# Tuning a minibinder against a ribosomal subunit interface protein

The target is the ribosomal subunit interface protein from Candidatus Peregrinibacteria.

Target sequence: MNIQHFEKGFEYTNRDLLWMARKLGKIATYCKRVKDESSSIRIDTELRRTKKQKDTVKTTITVDLPEETLRAESRKSTVREAVDRCVEKLEPQLKRYKELRTSRKPSRSARAPRQRRPQ

Starting binder sequence: QKFSYADIADFEALEEFADKIDWDLFDKVDFDDYSDPENVKKIEELDKEIDEFGKLYRKIYREYLKAQKKLQQ

The two are predicted to dock like this:
Amino acid sequence: MNIQHFEKGFEYTNRDLLWMARKLGKIATYCKRVKDESSSIRIDTELRRTKKQKDTVKTTITVDLPEETLRAESRKSTVREAVDRCVEKLEPQLKRYKELRTSRKPSRSARAPRQRRPQ
Amino acid sequence: QKFSYADIADFEALEEFADKIDWDLFDKVDFDDYSDPENVKKIEELDKEIDEFGKLYRKIYREYLKAQKKLQQ
């Protein structure tokens, strides 16, 4: 699994790193092709100062897959929350990517229930 | 020429370490609750393993970046 980190004004704690490893492992359960050598994950994390005097963390996770690039971003008070939200946003995208790569694709623009054999 | 073979194997080691973490304990522990001495003990126990994980992660990622730079030259 090719992983790259880009930080701006932010340093990961050890809890943050463990949390990210767990959540990146979770991404792989949604679509195992994320682990292929042709695939990569880029994680951009930036500390953002707000006018409300409470700093936020902006995290963007970009998943480069064969033929597609998936992306999610979130701003939260902690990087762990931001990563969680990004992974939640990536889940339906990864599952859709995986479904489009199955041998059972819809043959029409509208879905029809299959009765006994495919058309 | 621009391939990195080390990063796949190195992340698998991180995953294996993470799989050994007591995630049931991790998920039950409130890392923000310092009012219960038993909870604080659990936090400190987990943090020992978390610190070892962090050292491994930073070492592996640093070696990954070095390998990436060499492949790009």

Every structure here, and every gain, loss or tie, is computed rather than measured.

## Mutant 1: F11->H and D27->W

What happens when the binder takes histidine in its first helix and tryptophan in its second?

Result: The mutant scores far below the starting design. Binder F11 rests against target M1, I3 and L24, while the smaller, more polar histidine keeps only M1. Binder W27 reaches target W19 but gives up the salt bridge from D27 to target R22. Either loss could explain the drop, and neither mutation is kept.

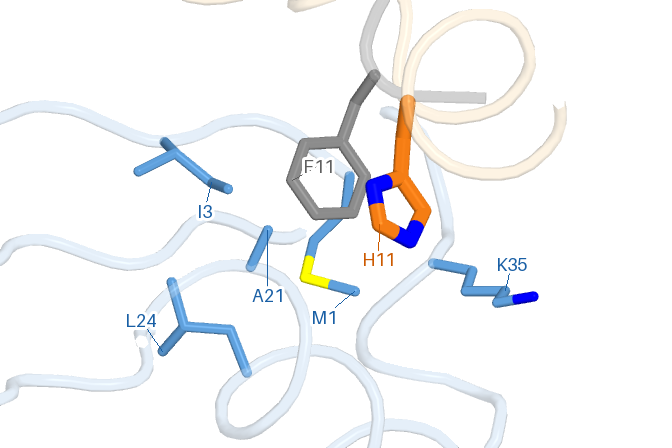
F11->H beside target M1, I3, A21, L24 and K35, with the old side chain gray, the new one orange and target residues blue. Here and below, any dashes link polar atoms that lie close in one sampled model; the text goes by what most predictions agree on, which may be fewer bonds.

## Mutant 2: F53->L

Can leucine stand in for phenylalanine in the binder's third helix?

Result: The modelled interface deteriorates sharply, so F53 stays. Its ring lies against L17, L18 and A21 on a target helix, whereas leucine makes no lasting contact. Both are hydrophobic, which suggests that reach and shape matter here.

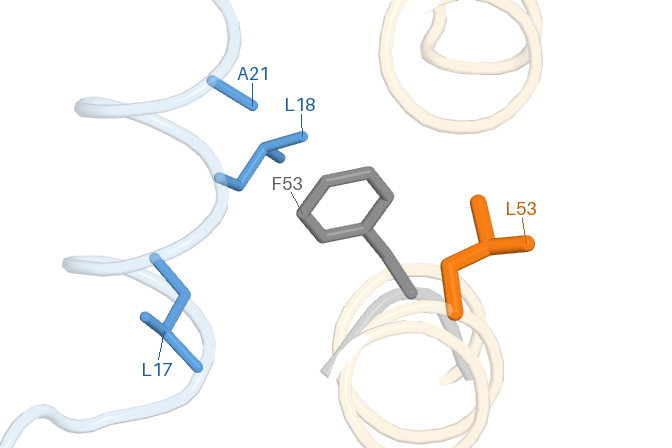
F53->L with target L17, L18 and A21.

## Mutant 3: A18->I

What does a larger, branched side chain do in the binder's first helix?

Result: It scores about level with the starting design and is not kept. Binder A18 only grazes target L18, while isoleucine settles against target A21 and R22. The added contact brings no predicted advantage.

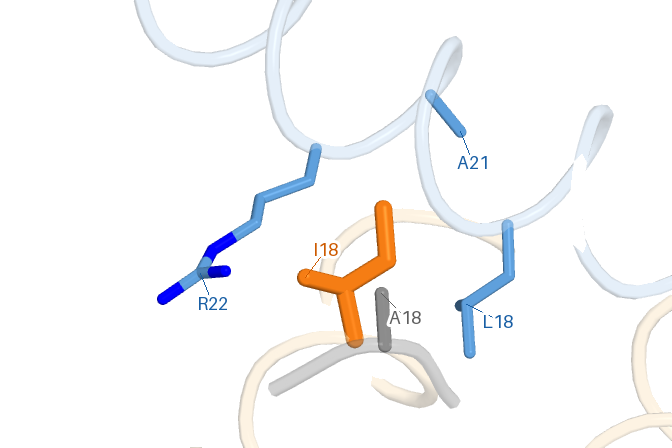
A18->I with target L18, A21 and R22.

## Mutant 4: W23->E and Y61->S

How does the binder fare with polar residues replacing aromatics in its second and third helices?

Result: It underperforms the starting design in silico, and both mutations are dropped. Binder W23 covers target L18 and R22, but glutamate holds neither, and the salt bridge from binder D27 to target R22 also disappears. Binder Y61 leans on target Q4 and H5 and hydrogen-bonds to the H5 backbone, while serine only skims that strand. Both losses plausibly contribute, despite a new contact between binder F11 and target A21.

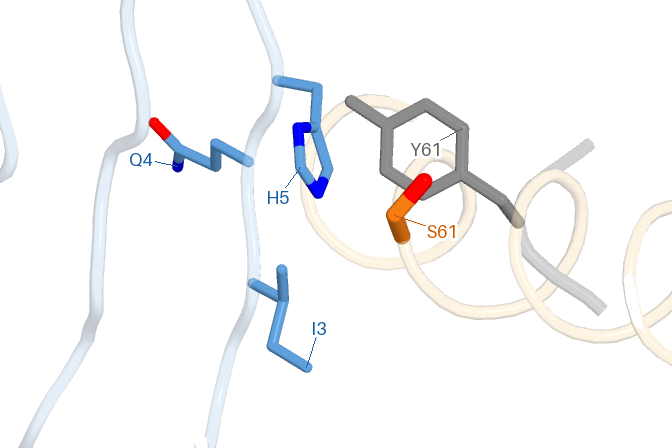
Y61->S with target I3, Q4 and H5.

## Mutant 5: F26->R and F53->Y

What if one binder phenylalanine becomes arginine and another gains a hydroxyl?

Result: This pair scores far below the starting design and is discarded. In the second helix, binder F26 sits against target L18 and W19, while arginine merely brushes L18. Binder Y53 retains target L17 and L18 but loses A21. The binder also shifts, breaking its E15 salt bridge to target K35 and its Y57 hydrogen bond to target H5. Added polarity may suit this hydrophobic surface poorly, though the two effects cannot be separated.

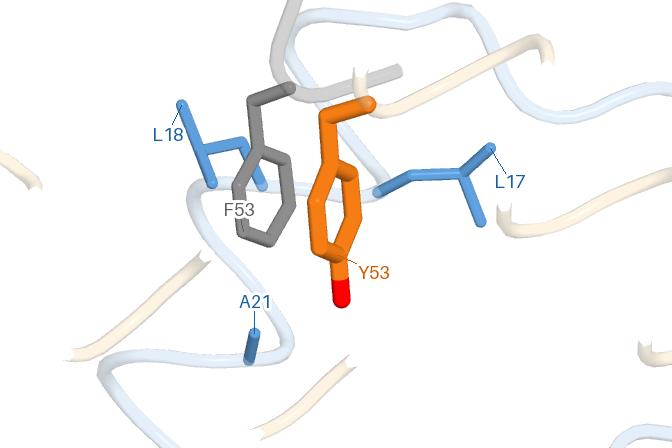
F53->Y with target L17, L18 and A21.

## Mutant 6: Y64->E

Does it matter if a tyrosine late in the binder's third helix becomes acidic?

Result: The modelled interface fares about the same, and the starting design remains the best design so far. Binder Y64 lies against target I3 and Q4. With glutamate, the binder repositions and this residue hardly reaches I3, so the ring's contacts appear dispensable.

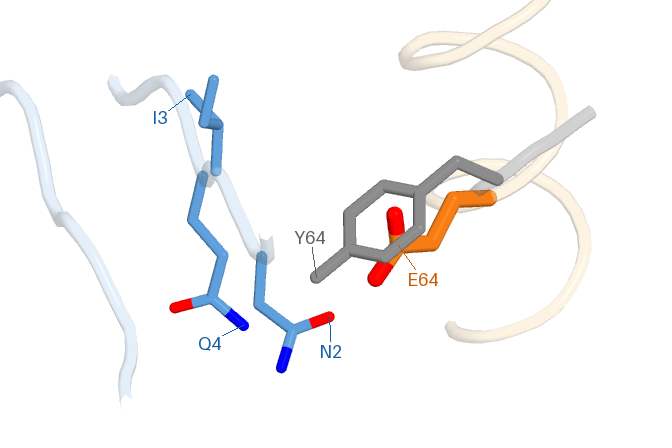
Y64->E with target N2, I3 and Q4.

## Mutant 7: S4->G

What follows from removing a side chain in the binder's N-terminal strand?

Result: The mutant outperforms the starting design in silico and becomes the best design so far. Binder S4 grazes target N2, and glycine is just as lightly engaged with target I3 and H5, but the binder settles differently. Its Q1 now meets target Q4 and F6, and its K2 backbone hydrogen-bonds to target E7. In exchange, binder F11, I50 and Y57 lose packing against target I3, L18 and H5, respectively. Glycine's flexibility may let the strand lie more comfortably along the target's own.

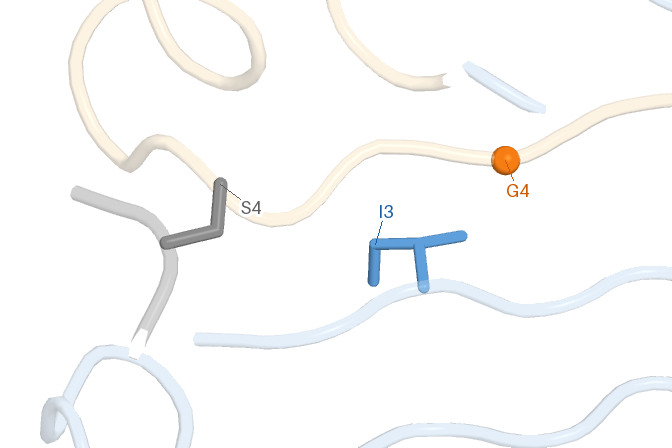
S4->G near target I3, with the old binder laid onto the new pose.

## Mutant 8: Y61->D

With G4 carried forward, what does aspartate do at position 61 in the binder's third helix?

Result: It scores below the best design so far and is dropped. In this pose neither tyrosine nor aspartate holds the target steadily, so direct contacts do not explain the decline. The effect may be indirect: binder K2 loses its hydrogen bond to target E7, and binder F3 leaves target Y12 and L17.

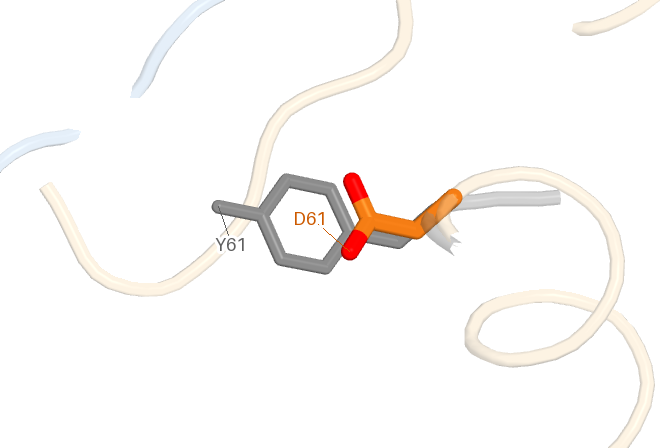
Y61->D, with no target residue close enough to draw.

## Mutant 9: E49->K and Y61->D

How does the same aspartate behave alongside a charge reversal in that helix?

Result: The modelled interface deteriorates, and neither mutation is kept. Neither position engages the target steadily, before or after. Binder K2 again loses its bond to target E7, and binder Q1 leaves target Q4 and F6. Since Y61->D underperforms alone, the decline need not come from the lysine.

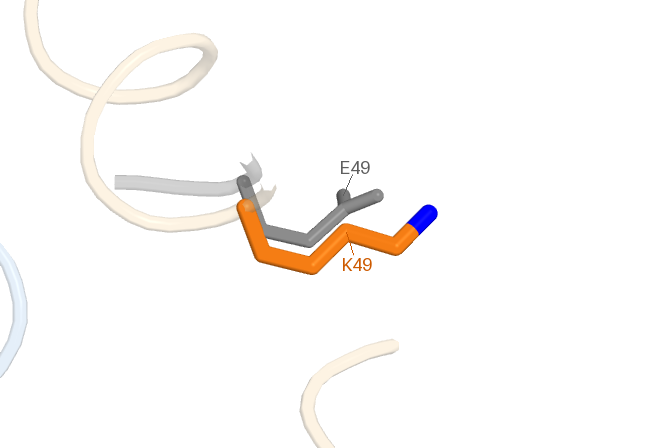
E49->K, with no target residue near enough to show.

## Mutant 10: A18->Y

What about an aromatic ring at position 18 in the binder's first helix?

Result: The mutant underperforms in silico, so alanine stays. Binder A18 now rests on target A21, whereas tyrosine reaches target L18 and R22. The binder moves, gaining packing on target L18 but losing backbone hydrogen bonds from its K2 and F3 to target E7 and H5. Isoleucine is tolerated in the starting design, so the still larger ring may be drawing the strand out of place.

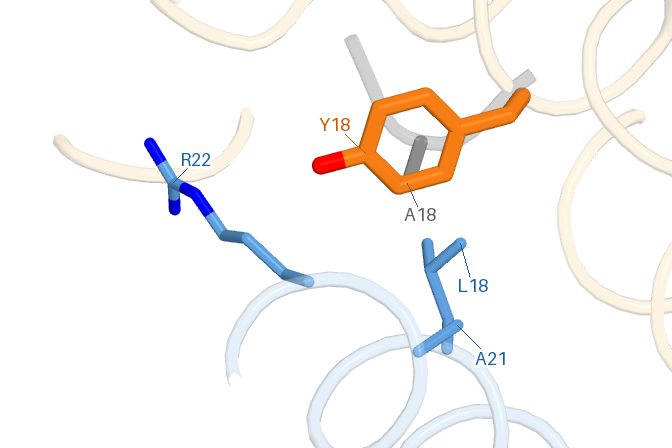
A18->Y with target L18, A21 and R22.

## Mutant 11: A6->W and R58->Q

What comes of tryptophan in the binder's strand together with glutamine in its third helix?

Result: The modelled interface improves, and both mutations join G4 in the best design so far. Binder A6 only brushes target M1 and N2. Tryptophan nestles against target I3, H5 and L24, and its backbone hydrogen-bonds to that of I3. Binder K2 now pairs backbone to backbone with target E7, and binder F3 meets target F6. Meanwhile, binder Q58 gives up the hydrogen bond from R58 to target N14. The large ring plausibly anchors the paired strands, but neither mutation is tested alone.

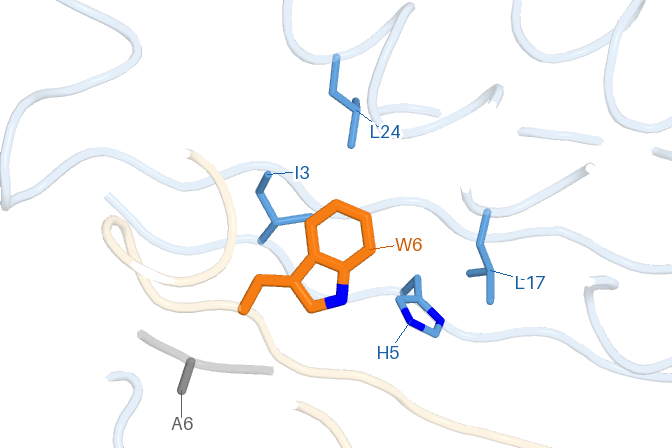
A6->W with target I3, H5, L17 and L24, the old binder laid onto the new pose.

## Mutant 12: F26->Y

Does a hydroxyl on this ring in the binder's second helix make a difference?

Result: The mutant roughly ties the best design so far and is not adopted. Either ring lies against target W19, which may explain the tolerance. A new salt bridge between binder D27 and target R80 brings no evident gain.

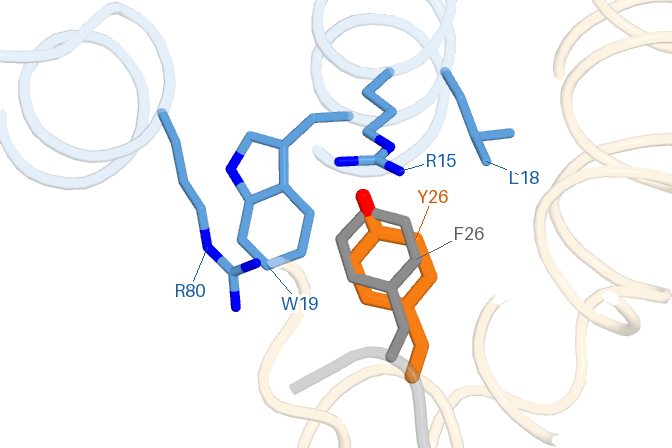
F26->Y with target R15, L18, W19 and R80.

## Mutant 13: K66->E

What does reversing a charge late in the binder's third helix do?

Result: Performance in silico is essentially unchanged, and K66 stays. Neither side chain has a lasting target contact, consistent with a position outside the interface.

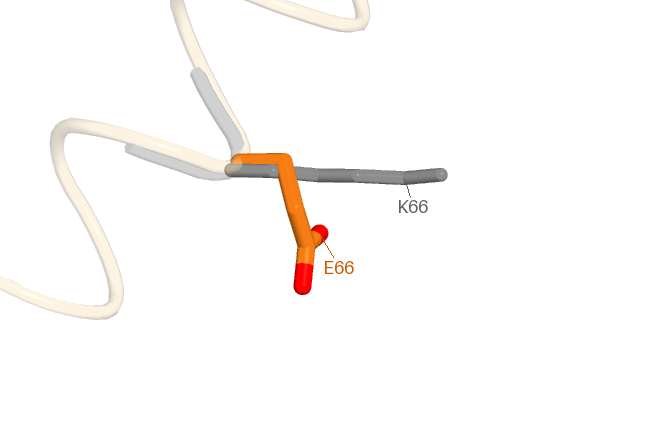
K66->E, with no target residue within drawing range.

## Mutant 14: Q1->M

How does methionine compare with glutamine at the binder's N-terminus?

Result: The two score about alike, so glutamine remains. It grazes target E7 and K8, and methionine adds only a faint touch on target F6. Neither seems to anchor this tip of the binder.

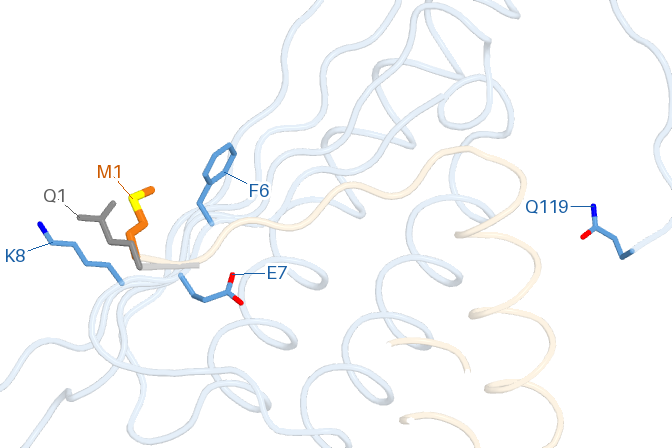
Binder Q1->M with target F6, E7, K8 and Q119.

## Mutant 15: Y57->W and Q58->R

What if the binder's third helix takes a larger ring and regains its neighbouring arginine?

Result: The pair scores below the best design so far and is set aside. Binder W57 keeps tyrosine's contact with target L17 but loses its hydrogen bond to target H5. Binder R58 only grazes target N14, without recovering its earlier bond. The missing tyrosine hydroxyl is a plausible cause, though it is not isolated.

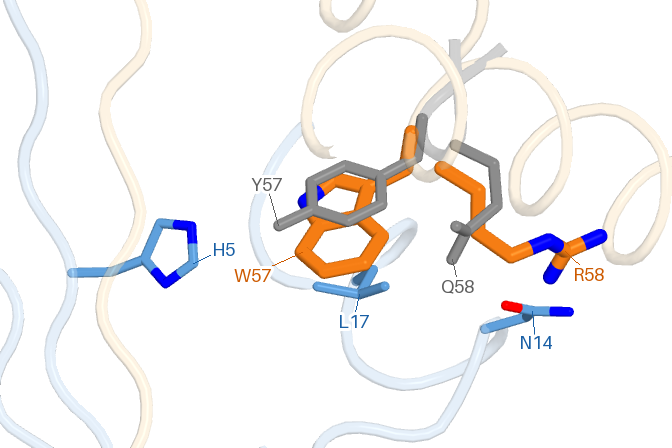
Y57->W and Q58->R with target H5, N14 and L17.

## Mutant 16: F11->W and Y57->R

How do tryptophan in the binder's first helix and arginine in its third fare together?

Result: They underperform by a wide margin in silico and are discarded. Binder W11 keeps target M1, I3 and L24 and adds A21, but leaves G25 and K35. Binder R57 still meets target L17, without the hydrogen bond to target H5. Backbone bonds from binder K2 to target E7 and binder I8 to target M1 also vanish, suggesting that one or both mutations disturb the strand pairing.

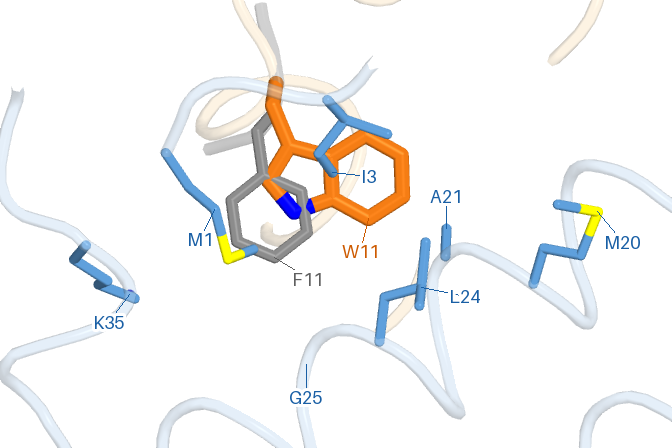
F11->W with target M1, I3, M20, A21, L24, G25 and K35.

## Mutant 17: F11->D

What happens with a small acidic residue at binder position 11?

Result: The modelled interface deteriorates severely, and F11 is retained. Phenylalanine contacts target M1, I3, L24, G25 and K35, while aspartate scarcely reaches M1 and I3. The binder shifts, and its K2 and F3 lose their hold on target E7 and F6. A short, charged side chain probably cannot fill this largely hydrophobic site.

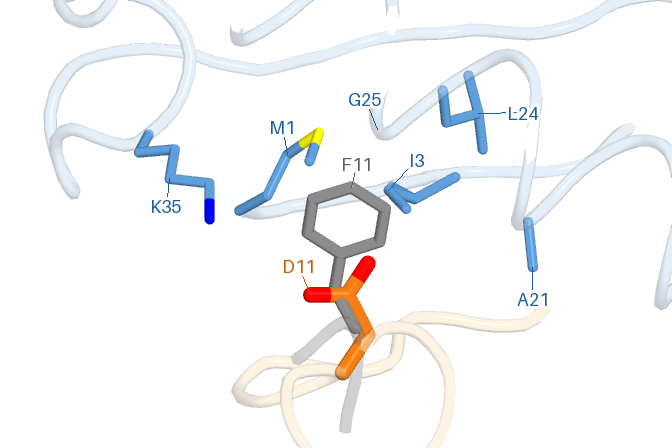
F11->D with target M1, I3, A21, L24, G25 and K35.

## The overall best: S4->G, A6->W and R58->Q

Mutant 11 carries these three mutations and scores far above the starting design, with a confidently predicted interface.

Final binder sequence: QKFGYWDIADFEALEEFADKIDWDLFDKVDFDDYSDPENVKKIEELDKEIDEFGKLYQKIYREYLKAQKKLQQ

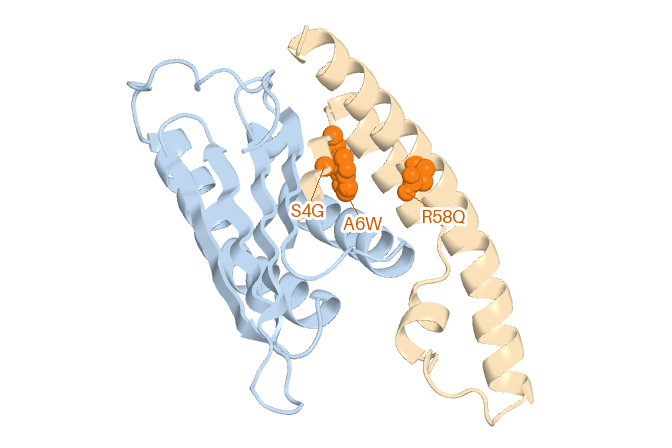
The final complex, with the target pale blue, the binder pale orange and side chains that differ from the start as orange spheres.

## What this target wants from a binder

The predictions favor a binder strand paired with the target's N-terminal strand, with the backbones of binder K2, G4, W6 and I8 bonded to target E7, H5, I3 and M1, respectively. Glycine is preferred to serine at binder position 4, and tryptophan at 6 is favored in company with Q58. Nearby, phenylalanine at binder position 11 is the best tested fit against target M1, I3 and L24.

Along the target helix, the models favor aromatic side chains: binder F53 against target L17, L18 and A21, binder W23 against target L18, W19 and R22, and phenylalanine or tyrosine at binder position 26 against target W19. Binder Y57 adds a hydrogen bond to target H5. Acidic binder residues supply salt bridges, E12 and E15 to target K35, D27 to target R22, and D47 to target R15.

The predictions argue against aspartate at binder positions 11 or 61, leucine at 53 and tyrosine at 18, while the mutations tried at 1, 64 and 66 make little difference. Extra side-chain contact is not favored when it comes at the expense of strand pairing.